Nanobody design against a Telluria hemerythrin domain-containing protein

The target is a hemerythrin domain-containing protein from the Telluria group, possibly a single domain of it: MSNLSSISQYLEHDHQYCDDLYMQAEEHVAETRLAEGAAALQRFMLAFELHLTREEHLLFPELEKHLGSQGGPTAVMRMEHEQMRAILRQMLGAIEHADIDSFFDFADHLRMLMRQHNLKEENVLYPMADRILGASSTAMLEQLSDTSLPVQNPAQGVAA

The starting nanobody, numbered sequentially along its chain: QVQLVETGGGLVQAGGSLRLSCAASGNISSMYMMGWYRQAPGKQRELVAAIFRRGSTLYADSVQGRFTISRDNAKNAVYLQMNSLTPEDTAVYFCNAVRQSRDGLGPGENYWGQGTQVTVSS

Computed backbone of the complex, before any changes:
């Protein structure tokens, strides 16, 4: 069921969508289907980058205005976004070199980072956004769902 | 519960070497990641090096080629060999170990040492 009535519900649904795409990539690599694994990981990376970019360009700036600072919880989230981008590039590189052990070492790390990150957002940041934005949440939801926002290539050289 | 104790810090001249050791009170073979972080005055704690369950390593760009992380499961220890030290390496160095959650998808259990000071003089 798609629910667009709150920022929390919209973005938590997007977390689940990204998680599903990621699991497809892990499954291919686990079965030694490396070309399919790379393609699936790239599809996840694009969906994930769209998610991160919408937060960084739409949600976080609006929260920072209300908080009066860019040094609070959104700074932590931005830093964790960069960590996850870096790990994903390492994982794609591991597939390219047929280095299955490295892929799963980095996958273990990514899963922990993503879970901790998503829990902070779902339990604290998104509920705070719903409260702070109030009536503005509808306008924010329209912006978040707008597919015209440009997404930068997450790893340069990865097909869009 | 795992306790981590760092040793090997100290004062060294630029260009010198140090070897940090992290002794664990519990079995480290169950940790998916062990590593070293550092924190210089006025800066955030940063990852320096990590070693993973399957043997992969990860290094900060600033230490690549100069630092080497290793583990010795028989001694229940993790080491950081630091060569070609510069004053920019001055920081408190922390040992970290992360155990995977029971289902593999939750947040892991993080363990930290107390830290050991490394000071590199010019």
């Amino acid at each position: 069921m798609s629910n667009l009535s709150s920022i929390s519900q919209y973005l938590e649904h997007d977390h689940q969508y990204c998680d599903d795409l990621y699991m497809q990539a892990e499954e291919h690599v686990a079965e030694t289907r490396l070309a399919e694994g790379a393609a699936a990981l790239q599809r996840f990376m694009l969906a994930f980058e769209l998610h991160l970019t919408r937060e960084e360009h739409l949600l976080f700036p609006e929260l920072e205005k209300h908080l009066g600072s860019q040094g609070g919880p959104t700074a932590v989230m931005r830093m964790e976004h960069e960590q996850m981008r870096a790990i994903l590039r390492q994982m794609l590189g591991a597939i390219e070199h047929a280095d299955i052990d490295s892929f799963f070492d980095f996958a273990d790390h990514l899963r922990m980072l993503m879970r901790q990150h998503n829990l902070k957002e779902e339990n604290v940041l998104y509920p705070m956004a719903d409260r702070i934005l109030g009536a503005s949440s509808t306008a924010m939801l329209e912006q978040l769902s707008d597919t015209s926002l440009p997404v930068q290539n997450p790893a340069q050289g990865v097909a869009a | 519960q795992v306790q981590l104790v760092e040793t090997g810090g100290g004062l060294v001249q630029a260009g010198g070497s140090l070897r940090l050791s992290c002794a664990a009170s519990g079995n480290i073979s169950s940790m998916y990641m062990m590593g070293w972080y550092r924190q210089a005055p006025g800066k955030q704690r940063e990852l320096v090096a990590a070693i993973f369950r399957r043997g992969s390593t990860l290094y900060a760009d600033s230490v690549q080629g100069r630092f080497t992380i290793s583990r010795d499961n028989a001694k229940n220890a993790v080491y950081l060999q630091m060569n070609s030290l510069t004053p920019e390496d001055t920081a408190v160095y922390f040992c970290n170990a992360v155990r995977q959650s029971r289902d593999g998808l939750g947040p892991g259990e993080n363990y930290w040492g107390q830290g050991t000071q490394v000071t590199v003089s010019s």

All structures and effects on binding here are computed, so they are plausible estimates and not measurements.

The first mutant makes the changes L58I and N110H to the starting nanobody, which serves as the reference. In CDR2, L58 rests against target F106, while N110 in CDR3 only grazes target Q116. Predicted binding is reduced. I58 still meets F106, and H110 makes no steady contact. So little shifts that the contacts offer no clear explanation.

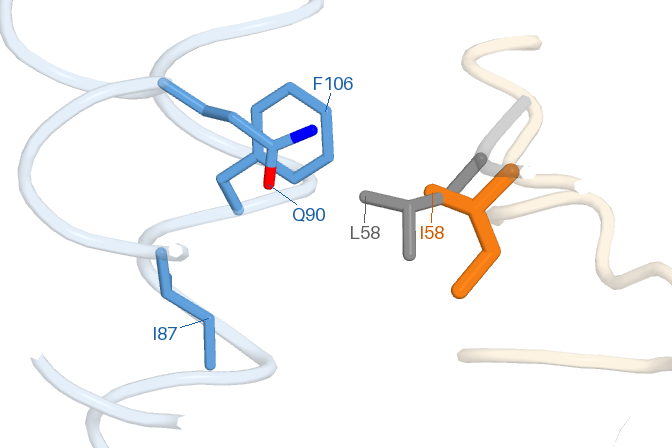
L58I near target I87, Q90 and F106, with the old side chain gray, the new one orange and target residues blue. These views use one predicted model apiece and draw its polar contacts as dashes; the text goes by what most predictions agree on, which may be fewer bonds.

Next come R53S, L58Y and P107F. R53 lies at the fringe of target D105 and D108, L58 sits on target F106, and P107 brushes target M112, R115 and Q116. This mutant is a much poorer predicted binder and cannot be placed reliably on the target. Losing a positive charge near the aspartates or adding bulky rings could be responsible.

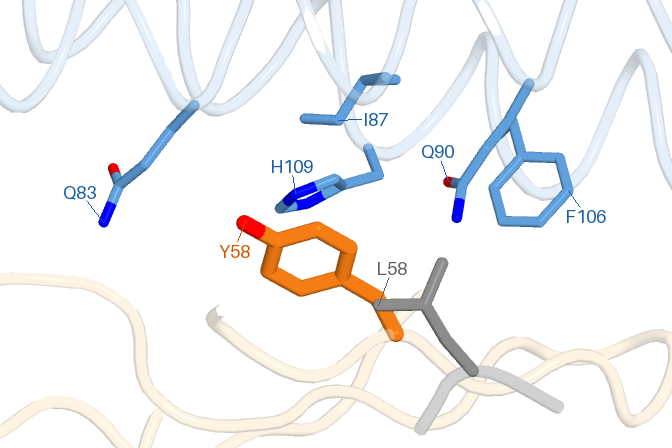
L58Y with target Q83, I87, Q90, F106 and H109.

R54A is combined with Q100L and G108L. R54 lies against target D101, F104 and D105, makes a backbone hydrogen bond to D105, and forms salt bridges with D105 and D108. In CDR3, Q100 skims target D108 and R111, and G108 skims target M112. The set is predicted to weaken binding greatly, leaving no dependable pose. Alanine cannot pair with the acidic patch, which makes R54A the likeliest cause, though it is not tested alone.

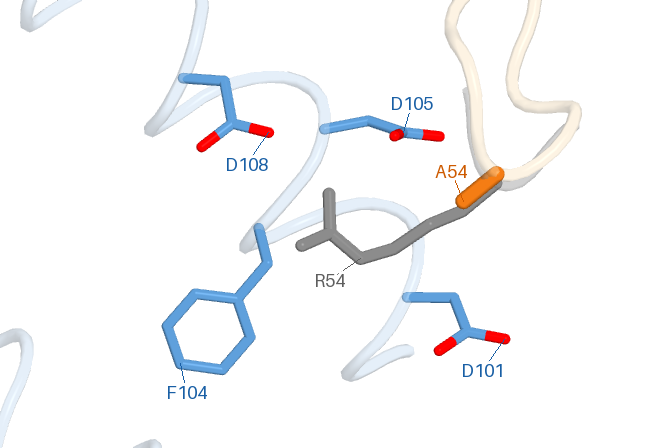
R54A overlaid on the reference pose, with target D101, F104, D105 and D108.

Another mutant carries Y32R, F52T and G106P. Y32 in CDR1 covers target D108, H109 and M112, F52 in CDR2 covers target D105, F106 and H109, and G106 makes slight contact with target R115. Predicted binding falls sharply, and the placement becomes uncertain. Removing both rings probably gives up much of the packing around H109, and proline may also constrain CDR3.

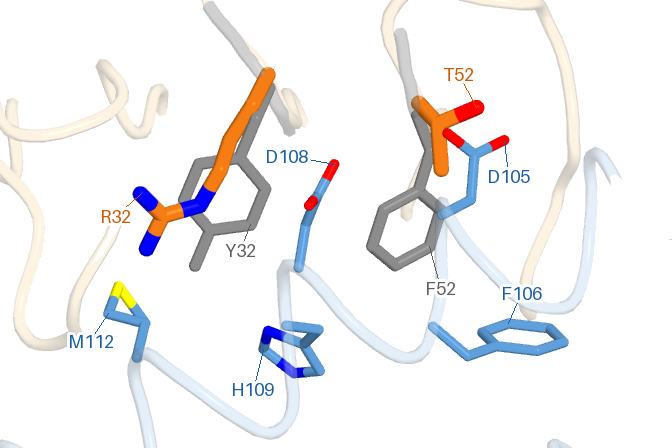
Y32R and F52T overlaid on the reference pose, with target D105, F106, D108, H109 and M112.

Y32L and L58N alter the side chain lying on target D108, H109 and M112 and the one lying on target F106. Together they are predicted to be highly deleterious, and no convincing complex emerges. Leucine lacks the flat face of tyrosine, and asparagine is a polar partner for a phenyl ring, so either may fit badly.

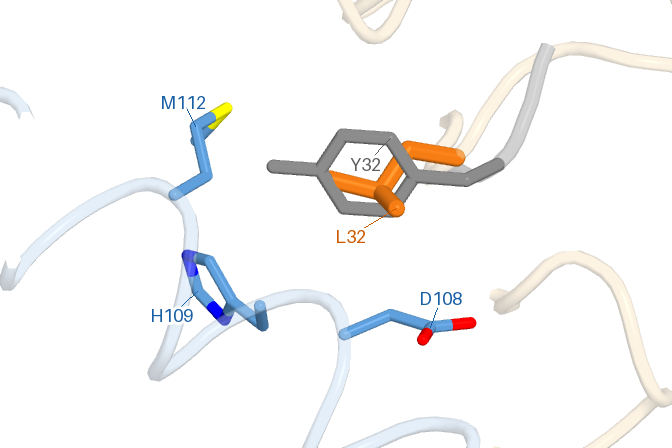
Y32L with target D108, H109 and M112.

M33F and N110F replace a CDR1 methionine that leans on target H109 and an asparagine at the edge of target Q116. The pair is predicted to diminish binding greatly, with no trustworthy pose. A rigid ring may not fit where the flexible methionine does, although N110F could also contribute.

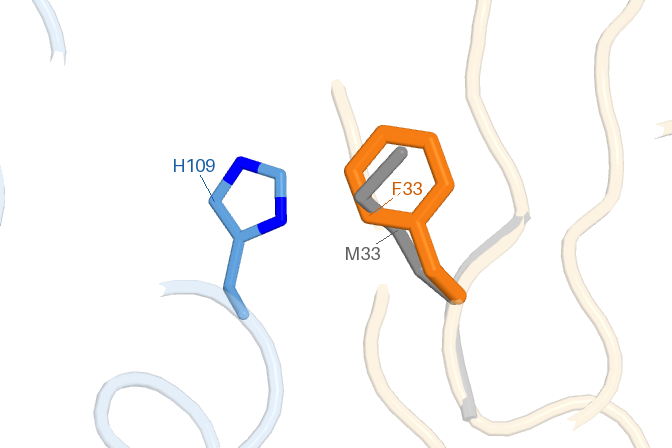
M33F overlaid on the reference pose, with target H109.

R53S appears again, now with S56G. R53 is only loosely in touch with target D105 and D108, whereas S56 hydrogen-bonds to target S102 and D105 and also meets D105 through its backbone and by packing. Predicted binding is greatly reduced, and the pose is unresolved. Removing a charge and a hydroxyl together may leave CDR2 too little hold on the aspartates.

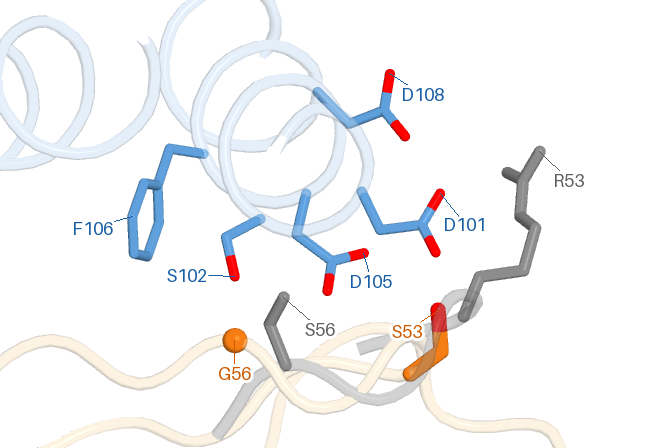
S56G and R53S with target D101, S102, D105, F106 and D108.

The next mutant joins Y32L, S56K and L58Y. Y32 lies across target D108, H109 and M112, S56 bonds to target S102 and D105, and L58 meets target F106. It is a far poorer predicted binder, with no reliable placement. Lysine might seem suited to an acidic surface, but it may be too long for this spot. Its effect is unclear, since both other changes have already featured in poorer predicted binders.

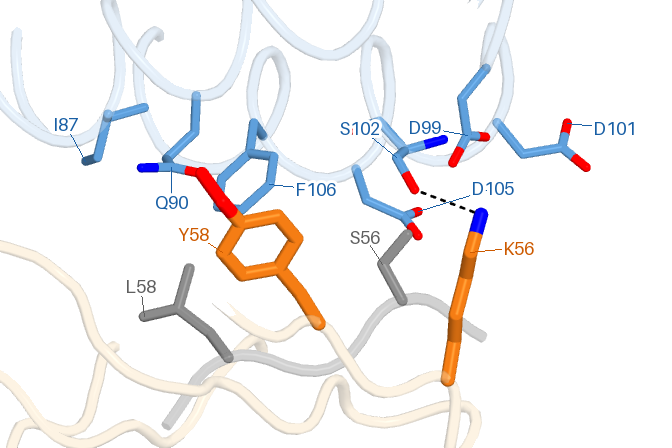
S56K and L58Y with target I87, Q90, D99, D101, S102, D105 and F106.

Y32F, F52Y and Q100L are made together. Y32 contacts target D108, H109 and M112, F52 contacts target D105, F106 and H109, and Q100 hardly reaches target D108 and R111. Predicted binding is improved, and this mutant becomes the reference. Y52 keeps the old packing and adds a hydrogen bond to H109. F32 stays on D108 and H109, while L100 takes over M112. Binder S56, L58 and L105 also gain packing on target S102, Q90 and R111, respectively. Keeping both rings while adding a polar bond and a nonpolar partner for methionine plausibly helps, but no single change can be credited.

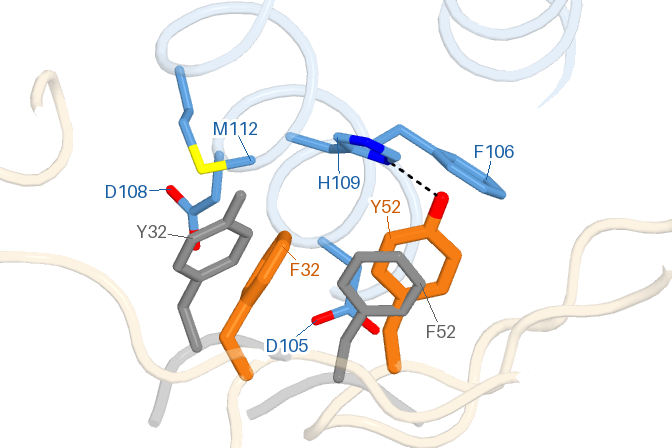
F52Y and Y32F with target D105, F106, D108, H109 and M112.

Y52H, R54N and L105E are introduced into this reference. Y52 holds its hydrogen bond to target H109, and R54 its salt bridges to target D105 and D108. L105 in CDR3 lies along target R111 and R115, with a backbone hydrogen bond to Q116. The combination is predicted to weaken binding severely, and no credible pose remains. Any attraction between glutamate and the target arginines apparently fails to offset the smaller ring and lost positive charge.

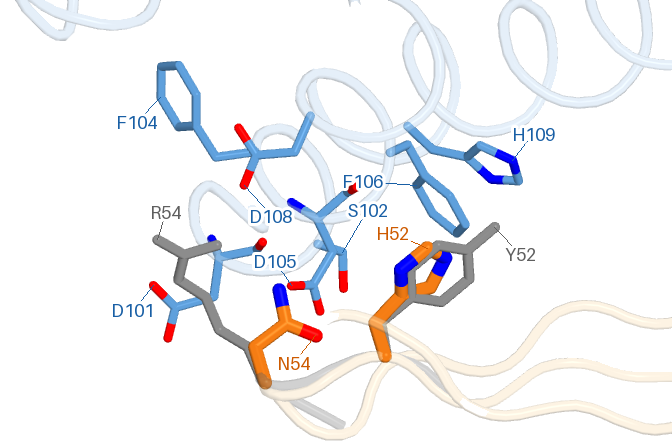
R54N and Y52H overlaid on the reference pose, with target D101, S102, F104, D105, F106, D108 and H109.

G104L and L105T change neighbors in CDR3. G104 just reaches target M112, and L105 contacts target R111, R115 and Q116. The result is a poorer predicted binder. L104 finds no steady partner, and T105 only grazes R115, without the backbone bond to Q116. Threonine is probably too short and polar to lie along the arginine side chains, and losing the glycine may reshape the loop.

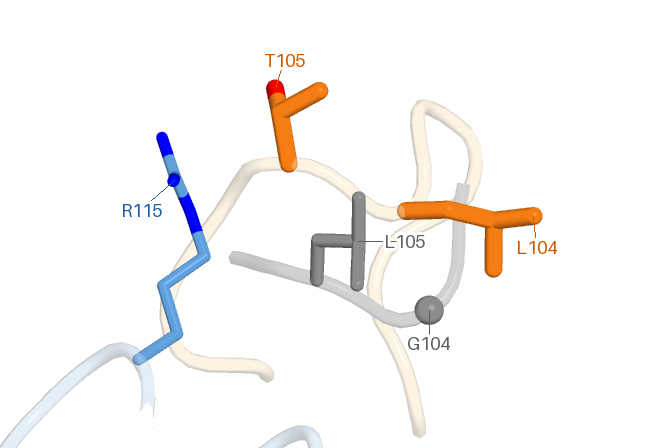
L105T and G104L with target R115, the reference binder overlaid on the mutant's pose.

A further mutant has R54F, S56Y and G106A. R54 pairs with target D105 and D108, S56 nestles among target S102, D105 and F106, and G106 lightly touches target M112 and Q116. These changes are predicted to be strongly deleterious, leaving the pose in doubt. The new rings cannot form salt bridges and may crowd the CDR2 turn.

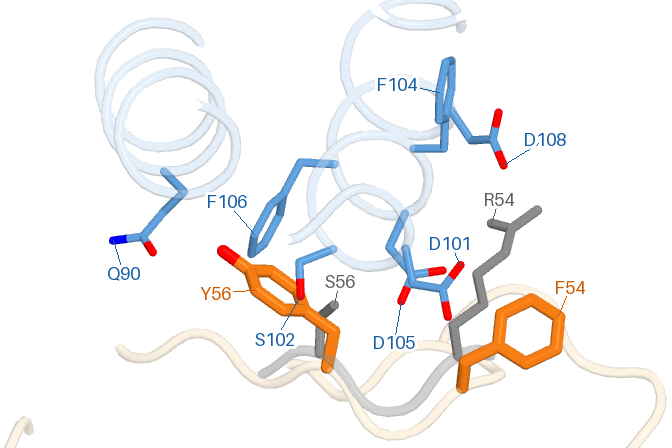
S56Y and R54F overlaid on the reference pose, with target Q90, D101, S102, F104, D105, F106 and D108.

Y52F and S56K remove hydroxyls from residues that hydrogen-bond to target H109 and to target S102 and D105, respectively. Predicted binding drops steeply, with no reliable complex. Because the starting nanobody docks with F52, suspicion falls mainly on the long lysine at position 56.

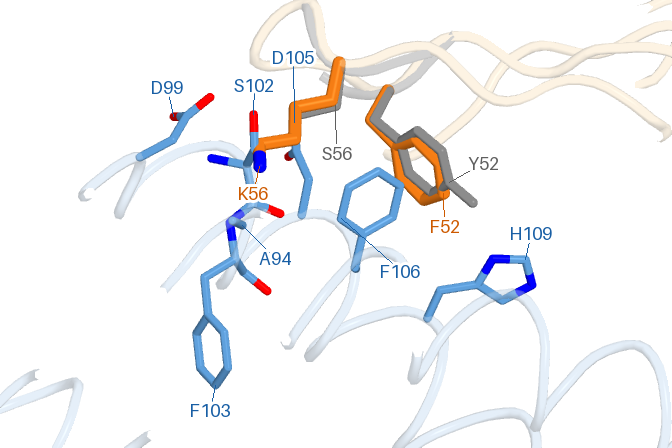
S56K and Y52F overlaid on the reference pose, with target A94, D99, S102, F103, D105, F106 and H109.

S56G is now paired with P107W. S56 bonds to target S102 and D105 and touches F106, while P107 rests on target Q116. The pair is predicted to boost binding, and both changes are carried into the reference. G56 barely meets S102 and F106, but W107 packs against H109 and M112. Binder R53 now forms salt bridges with target D105 and D108, and F32 reaches D105. Meanwhile R54 gives up D108, and binder L58 and L105 leave target Q90 and R111. The broad tryptophan ring and the engaged R53 may outweigh the lost serine bonds. That would fit the earlier outcome of S56G, when both were absent.

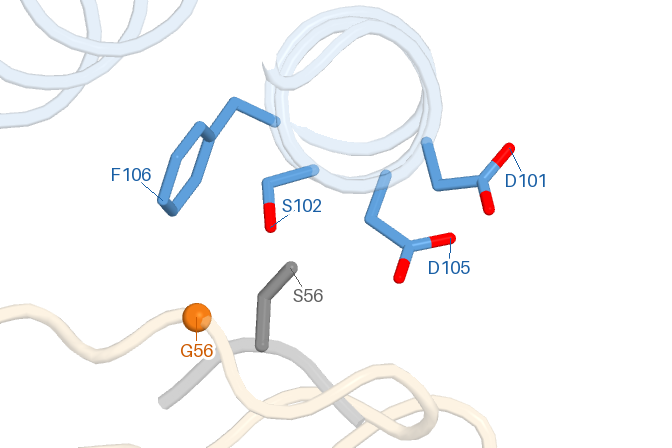
S56G with target D101, S102, D105 and F106.

R53S is also tried with T57I and L105V. R53 now bridges to target D105 and D108, T57 skirts target Q90 and F106, and L105 packs against target R115 with a backbone bond to Q116. This mutant is predicted to diminish binding, so the reference stands. S53 scarcely reaches D105, I57 remains peripheral, and V105 keeps R115 but loses the Q116 bond. Binder R54 regains target D108, while W107 leaves target H109 and L58 leaves target A86. R54 seems to compensate only partly for R53, though the shorter valine may share the cost.

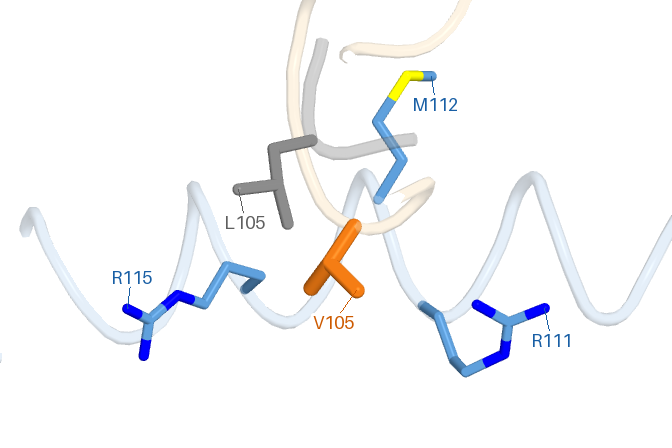
L105V with target R111, M112 and R115.

The best design overall carries Y32F, F52Y, S56G, Q100L and P107W. It is a far better predicted binder than the start, and its interface is modelled with confidence: QVQLVETGGGLVQAGGSLRLSCAASGNISSMFMMGWYRQAPGKQRELVAAIYRRGGTLYADSVQGRFTISRDNAKNAVYLQMNSLTPEDTAVYFCNAVRLSRDGLGWGENYWGQGTQVTVSS

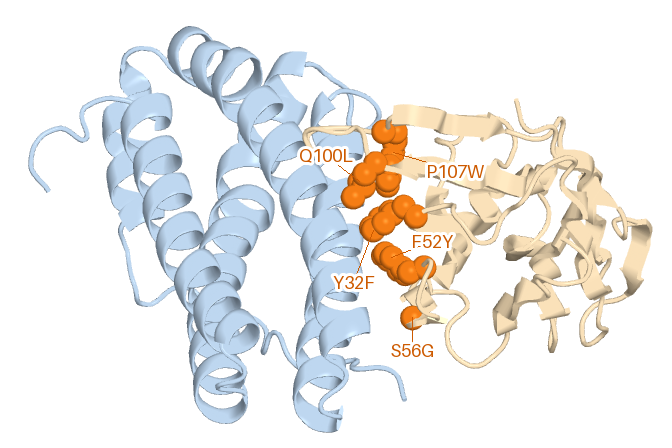
The final complex, with the target pale blue, the binder pale orange and side chains that differ from the start as orange spheres.

The predictions favor a binder that surrounds target H109 with aromatic rings and meets target D105 and D108 with positive charge. That means F32, a flexible M33, a hydrogen-bonding Y52, and W107, which also covers target M112, together with arginines at binder positions 53 and 54. Position 56 appears to need a small residue, with glycine favored only in the company of R53 and W107. Leucines suit the margins: L58 on target A86 and I87, L100 on target D108, and L105 on target R115, with its backbone bonded to Q116. The framework contributes L47 against target Q83, and D61, which pairs with target R89 but lies near the like-charged E82.

The predictions argue against losing either arginine or the ring at 32, shrinking the ring at 52, adding bulk at 33 or 56, and replacing the leucines at 58 or 105. Every mutant has several changes, so these preferences for individual positions remain inferences.